# Recognition of a RelE/ParE family toxin by a nanobody

The target was a type II toxin-antitoxin system toxin of the RelE/ParE family, from Actinomycetes.

Target sequence: MHDVVYFRRPDSGVMPGRDYLKTLPTKVRATMVACLMAVAEAPPKRFAGGGYWEAMHGEMTGWFEVRVDGKDRMHHRLFCRLDYEAKGHDKPLLVVIAGMSKPFRTRFATSDYASVRELGEEYYAQNPRSIG

Starting nanobody (VHH) sequence: QVQLVESGGGLVQAGGSLRLSCAASGSDFIIVVAGWYRQAPGKQREVVATSGYGGITDYADSVKGRFTISRDNDKNTVDLQMNNLKPEDTADYYCRAHVLTPDLDLDDYWGQGTQVTVSS

The two are predicted to dock like this:
Amino acid sequence: MHDVVYFRRPDSGVMPGRDYLKTLPTKVRATMVACLMAVAEAPPKRFAGGGYWEAMHGEMTGWFEVRVDGKDRMHHRLFCRLDYEAKGHDKPLLVVIAGMSKPFRTRFATSDYASVRELGEEYYAQNPRSIG
Amino acid sequence: QVQLVESGGGLVQAGGSLRLSCAASGSDFIIVVAGWYRQAPGKQREVVATSGYGGITDYADSVKGRFTISRDNDKNTVDLQMNNLKPEDTADYYCRAHVLTPDLDLDDYWGQGTQVTVSS
């Protein structure tokens, strides 16, 4: 069982993943949060239906994403890490790092993914972790 | 605060049908996961049906094919259609919801319950 947490940038106090969730349409936000709850409680086989939670590959190896497509014709993505080494936590963490949306039939730029990875590096740069 | 109020319970003959309804009221919340639970006298409370993310539903084996859970997120209701009722379905039925506040806090609420009695 994991605890769901949000990365908080140490210098600014900004929580990119949490702030992103607050921008989403109501149904999309609820679906993403429900998926995070399910992942945290029941490992991947329990909710392998529908593709809402996926391991990422390539330059994003080690990352996970919550995938929700809305009636707004947008792909919504929440980028997460699983952290087993966070000091001061008895349970492993499901860490929400960032999120972004794109119109159907488009791709995120390579620089978009690089920005997500930079936020991830910032999260791992300190222990105890910076969490909001 | 959020309040869950169940309705639709009562006495019904075996083979009959009932529809339970759970209305969630309060300020500024979203139902994320909701479900129906039941507790028969002398037994532990058990899950009957859940409605989760992506519209995924899950049912106890004993009610599959007979019960249908549905949600109306605009009205904040969670209904349980119970068909082909059996005496073994006699229990207090409880609504449960996990709700999301604007601050992204997850709160867990239970209703007070509604009694269902199925006579043979």

The site was mostly helical. It combined a nonpolar patch, formed by target Ala30, Val33, Ala34 and Met37, with a basic flank where Arg18, Lys22 and Arg29 accompanied Leu21. Target Tyr6 on a strand and Tyr52 in a loop also belonged to the site. Residues are numbered sequentially along each chain, without an antibody numbering scheme.

In the starting nanobody, CDR1 lay against target Thr26 and the nonpolar patch, CDR2 reached toward target Tyr52, and CDR3 extended from the patch to the basic flank. All structures and outcomes here were computed, and none has been confirmed by experiment.

Step 1. With the swap H98Y, the nanobody scored below the starting design, which remained the current lead. Binder His98 in CDR3 had rested against target Met37. Tyrosine offers a larger ring, but the variant could not be placed reliably on the target, so its contacts gave no explanation.

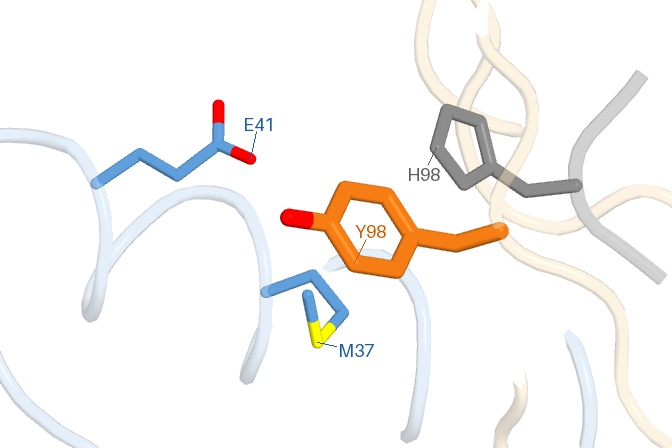
H98Y beside target Met37 and Glu41, with the old side chain in gray, the new one in orange and target residues in blue. Only one of the repeated predictions is pictured each time, with dashes for its possible hydrogen bonds; the text goes by what most predictions agree on, which may be fewer bonds.

Step 2. P102Q was predicted to weaken binding and was set aside. Binder Pro102 in CDR3 had only grazed target Lys22, and the binding geometry of the variant was uncertain. Since proline restricts the backbone, its value may have lain in shaping the loop.

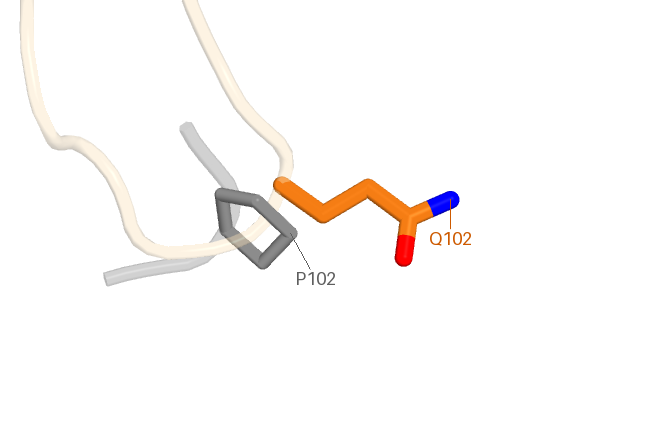
P102Q in the binder, with no target residue near enough to be drawn.

Step 3. I30V+H98Y+L104M scored far above the starting design and became the current lead. In CDR1, the smaller Val30 kept the contact with target Thr26 and added target Ala30. Binder Tyr98 met target Met37, as histidine had. In CDR3, Met104 took over leucine's contacts with target Arg18, Leu21, Lys22 and Arg29. Arginine and lysine have hydrocarbon stems beneath their charges, and a flexible methionine may fit among them more easily than a branched leucine. No single swap could be credited, although the loss with H98Y alone suggested that the gain needed at least one of the other two.

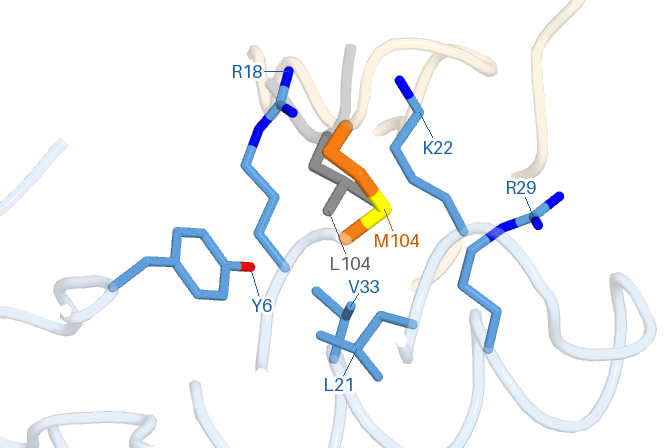
L104M among target Tyr6, Arg18, Leu21, Lys22, Arg29 and Val33.

Step 4. Predicted affinity fell sharply with Y53I. In the current lead, Tyr53 of CDR2 spread across target Thr31, Ala34, Cys35, Ala38, Phe47 and Tyr52, whereas the variant yielded no dependable complex. Isoleucine is nonpolar but short and branched, and it probably could not replace a broad ring lying among aromatic neighbors.

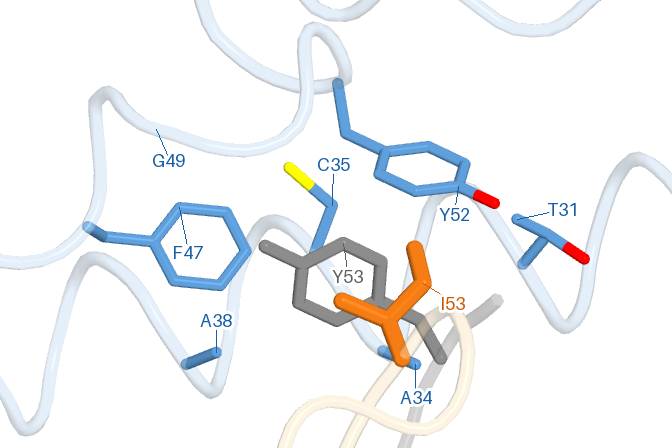
Y53I with target Thr31, Ala34, Cys35, Ala38, Phe47 and Tyr52.

Step 5. V32R+Y53F+G54E was far inferior by the score, and its position on the target was unresolved. Binder Val32 had sat against target Ala30 and Ala34, while binder Gly54 had brushed target Thr31 and Tyr52. Long, charged side chains would plausibly be hard to fit and hydrate in those places. The effect of removing the hydroxyl from binder Tyr53 could not be separated from theirs.

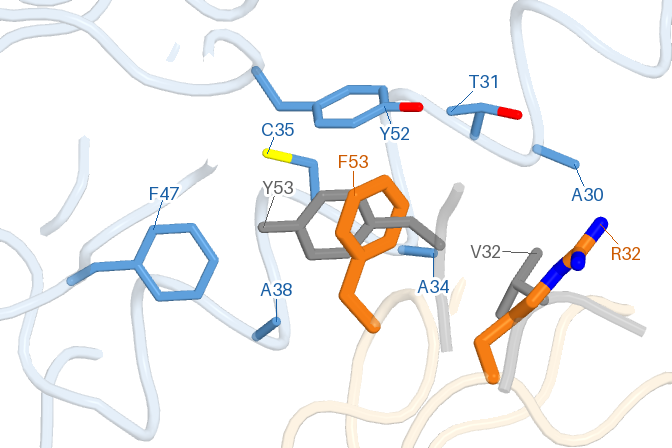
Y53F and V32R near target Ala30, Thr31, Ala34, Phe47 and Tyr52.

Step 6. Predicted affinity rose with D58T+V99T, and both swaps entered the current lead. Neither position 58 in CDR2 nor position 99 in CDR3 touched the target consistently, before or after. Other CDR2 contacts nevertheless shifted: binder Tyr53 left target Ala34, Cys35 and Ala38 for Lys27 and Ala30, and binder Gly54 gained a backbone hydrogen bond to target Tyr52. The benefit was therefore probably indirect, arising from how the loops lay, and either swap or both could have produced it.

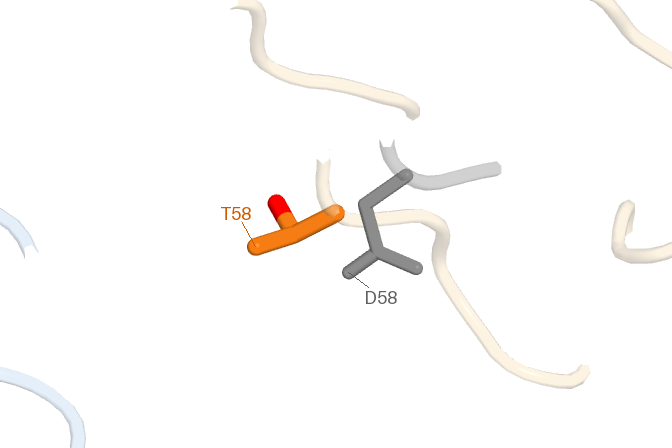
D58T in the binder, too far from the target for any of its residues to appear.

Step 7. Y53R+I56R+D103Q scored far below the current lead and gave no trustworthy binding arrangement. Binder Tyr53 had lain along target Lys27, Ala30 and Thr31, and binder Ile56 had covered target Cys35, Ala38, Phe47 and Tyr52. In CDR3, Asp103 had made a backbone hydrogen bond to target Arg18. Placing one arginine beside a lysine and another on a largely nonpolar surface was a likely liability, though neither was tested alone.

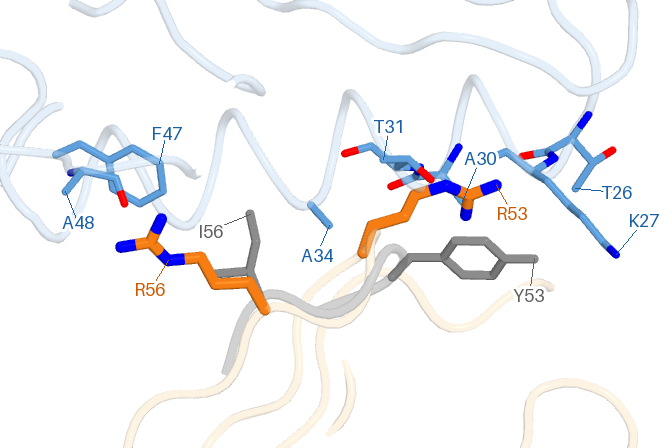
Y53R and I56R laid onto the earlier design's pose, near target Lys27, Ala30, Thr31, Ala34 and Phe47.

Step 8. G52P was predicted to strengthen binding and was carried forward. Like the glycine before it, Pro52 in CDR2 made only glancing contact with target Ala34, and binder Ile56 lost its contact with target Cys35. The contacts thus did not explain the gain. One possibility is that replacing a very flexible residue with a rigid one held the loop nearer its bound shape.

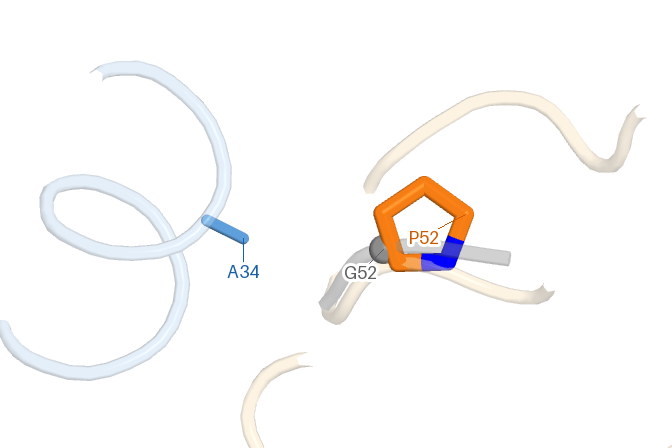
G52P beside target Ala34.

Step 9. With V32L, predicted binding was much weaker. Binder Val32 had nestled against target Ala30 and Val33, and leucine kept these partners while also reaching target Met37. Its CDR1 neighbors, however, came away: binder Val30 lost target Thr26, and binder Val33 lost target Ala34 and Met37. The longer side chain seemed to prop the loop off the helix, gaining contact for itself at their expense.

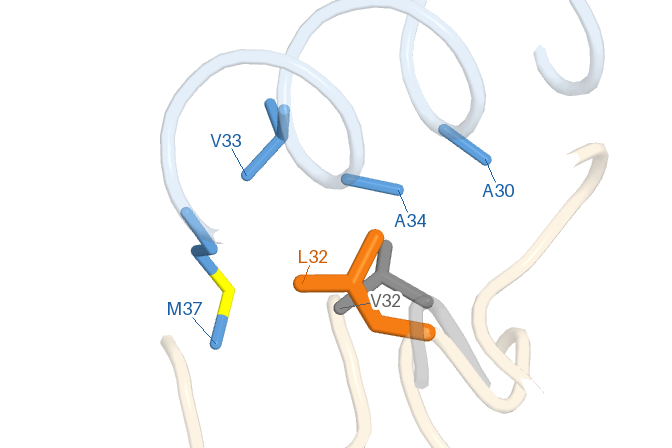
V32L against target Ala30, Val33, Ala34 and Met37.

Step 10. V32I+D105W was inferior to the current lead by the score. Binder Ile32 added target Ala34 and Met37 to valine's contacts, while position 105 in CDR3 had no lasting partner as either aspartate or tryptophan. Elsewhere, binder Val33 lost target Ala34, and binder Asp103 lost its backbone hydrogen bond to target Arg18. Extra bulk at position 32 may again have displaced a neighbor, but the tryptophan could also have disturbed CDR3.

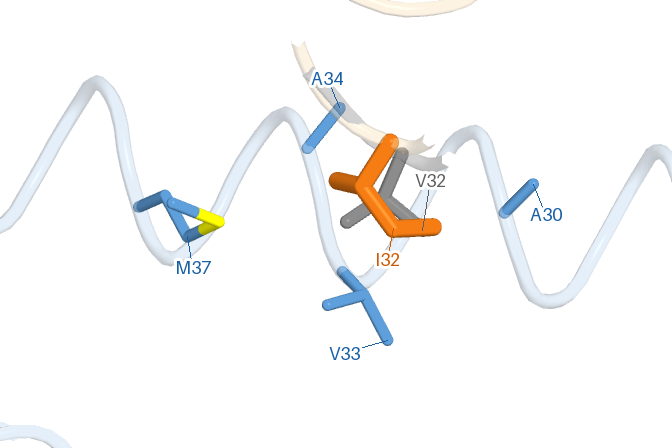
V32I with target Ala30, Val33, Ala34 and Met37.

Step 11. V32D+L100M+D103E brought a steep fall in predicted affinity, and no convincing complex emerged. Binder Leu100 had leaned on target Arg29 and Val33. Binder Asp103 had formed a salt bridge with target Lys22 alongside its backbone bond to target Arg18. Those two swaps broadly preserved chemical character, so the likeliest cause, though unproven, was the charge of Asp32 where valine had faced the nonpolar patch.

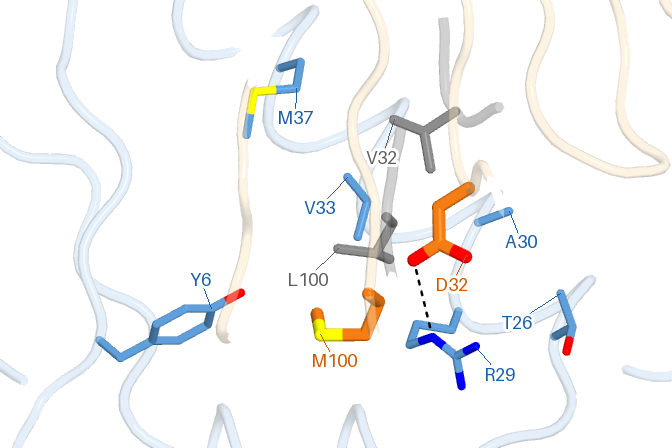
V32D and L100M near target Thr26, Arg29, Ala30, Val33 and Met37.

Step 12. The variant V32I+Y53N+M104E scored far below the current lead and could not be positioned with confidence. Besides enlarging binder residue 32, it removed the ring that had covered target Lys27, Ala30 and Thr31, along with the methionine lodged in the basic flank. Glutamate might seem suited to that flank, but it offers less nonpolar surface to target Leu21 and the surrounding stems. Any electrostatic benefit was evidently too small to rescue the combination.

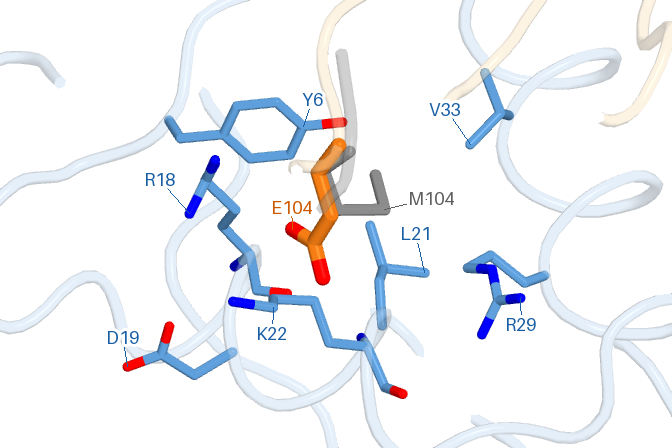
M104E laid onto the earlier design's pose, among target Arg18, Asp19, Leu21, Lys22 and Arg29.

Step 13. L100Y was predicted to weaken binding greatly. Binder Tyr100 retained leucine's contacts with target Arg29 and Val33 and added target Ala30. Binder Val32 gained target Ala34, binder Tyr98 gained target Val33, and binder Arg96 formed a salt bridge with target Glu41. Against this, binder Val30 lost target Thr26 and Ala30, and binder Tyr53 lost target Thr31. The ring probably crowded CDR1 and shifted the interface in a way the new contacts could not repay.

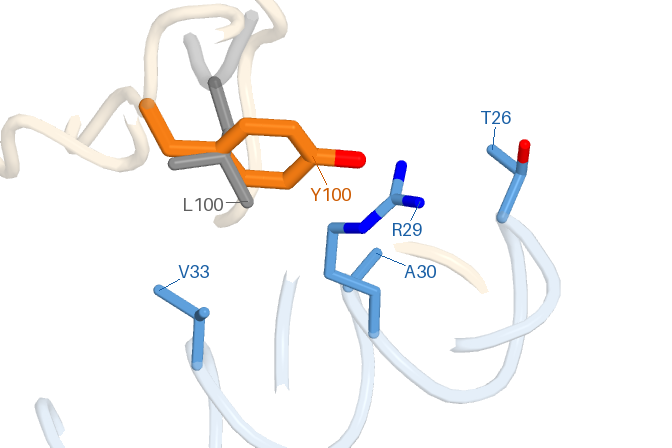
L100Y beside target Thr26, Arg29, Ala30 and Val33.

Step 14. Predicted binding was far weaker for V32M+M104Y, whose placement on the target remained doubtful. The swaps lengthened the side chain facing target Ala30 and Val33, and put a rigid ring where methionine had fitted among target Arg18, Leu21, Lys22 and Arg29. Crowding at either position was a reasonable inference.

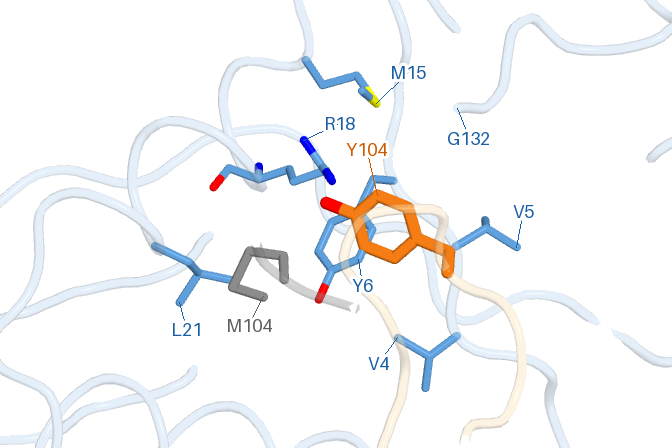
M104Y laid onto the earlier design's pose, near target Tyr6, Met15, Arg18 and Leu21.

Step 15. V33F+Y53F scored below the current lead. Binder Phe53 preserved tyrosine's contacts with target Lys27, Ala30 and Thr31. By contrast, binder Phe33 only skimmed target Met37, where valine had sat firmly on both Ala34 and Met37. This pointed to a poor fit of the ring at position 33, without excluding a cost from the missing hydroxyl at position 53.

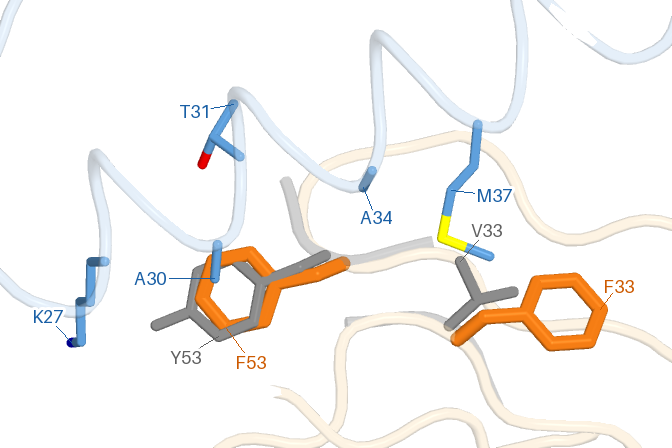
Y53F and V33F with target Lys27, Ala30, Thr31, Ala34 and Met37.

Step 16. D103S left predicted affinity essentially unchanged, and the current lead kept its aspartate. Binder Ser103 maintained the backbone hydrogen bond to target Arg18 but gave up the salt bridge with target Lys22. That ion pair apparently contributed little, as is common at protein surfaces, where water competes for both charges.

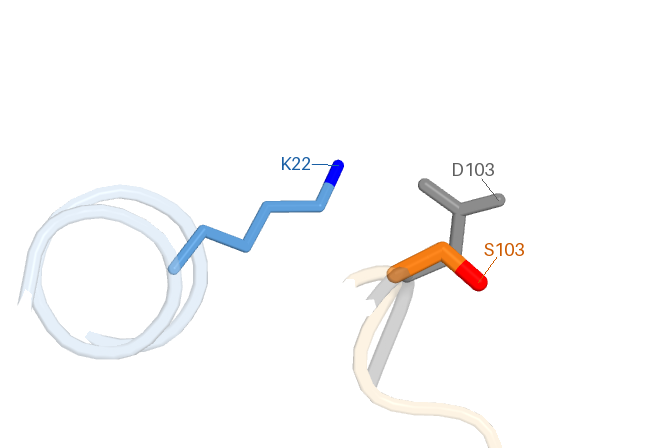
D103S beside target Lys22.

Step 17. By the score, P102W+L106Y was far inferior and was not kept. Binder Trp102 made a backbone hydrogen bond to target Arg29, where proline had lightly touched target Lys22 and Arg29. Binder Tyr106 exchanged leucine's contact with target Met37 for packing against target Val33 and a hydrogen bond to target Tyr6. Binder Val32 also gained target Ala34. These additions may have been outweighed by the loss of proline's rigidity or of leucine's fit on Met37.

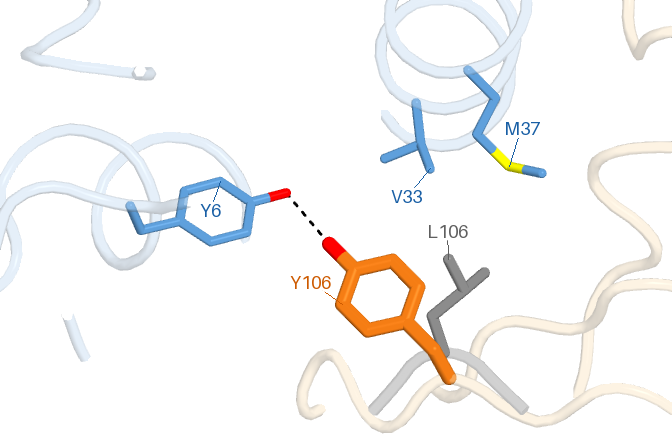
L106Y with target Tyr6, Val33 and Met37.

The best design overall was the one reached in step 8, carrying I30V+G52P+D58T+H98Y+V99T+L104M. It scored far above the starting nanobody, and its interface was predicted with confidence.

Final sequence: QVQLVESGGGLVQAGGSLRLSCAASGSDFVIVVAGWYRQAPGKQREVVATSPYGGITTYADSVKGRFTISRDNDKNTVDLQMNNLKPEDTADYYCRAYTLTPDMDLDDYWGQGTQVTVSS

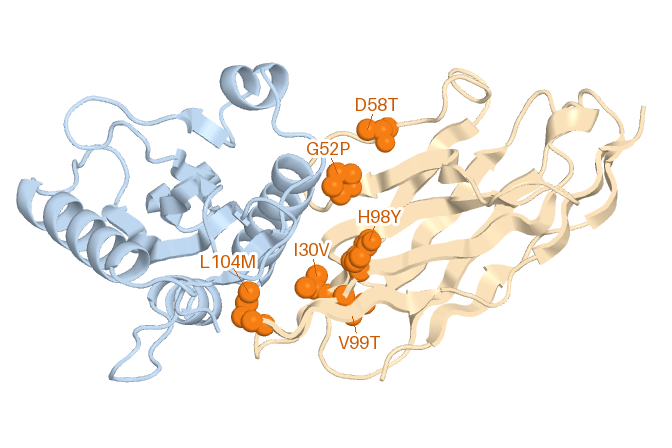
The final complex, with the target in pale blue, the binder in pale orange and side chains that differ from the start as orange spheres.

Against this target, the predictions favored compact nonpolar side chains along the helical patch: binder Val30, Val32 and Val33 in CDR1, and Leu100 and Leu106 in CDR3. They favored an aromatic ring at binder position 53 and a flexible nonpolar methionine at 104, among the stems of the basic flank. Binder Tyr98 lay on target Met37, although, like Val30 and Met104, it was favored only as part of a combination. Backbone hydrogen bonds linked binder Gly54 to target Tyr52 and binder residue 103 to target Arg18, with serine serving about as well as aspartate. Binder Pro52 and the pair Thr58 and Thr99 appeared to help indirectly.

The clearest things to avoid, each shown by a single swap, were leucine at binder position 32, tyrosine at 100, isoleucine at 53 and, less severely, glutamine in place of Pro102. Combined swaps also argued, less directly, against a ring at position 33 and against new charges at 32, 53, 54, 56 or 104. Larger side chains often gained contacts while predicted affinity fell, so the predictions favored residues that fitted the surface and left their neighbors in place.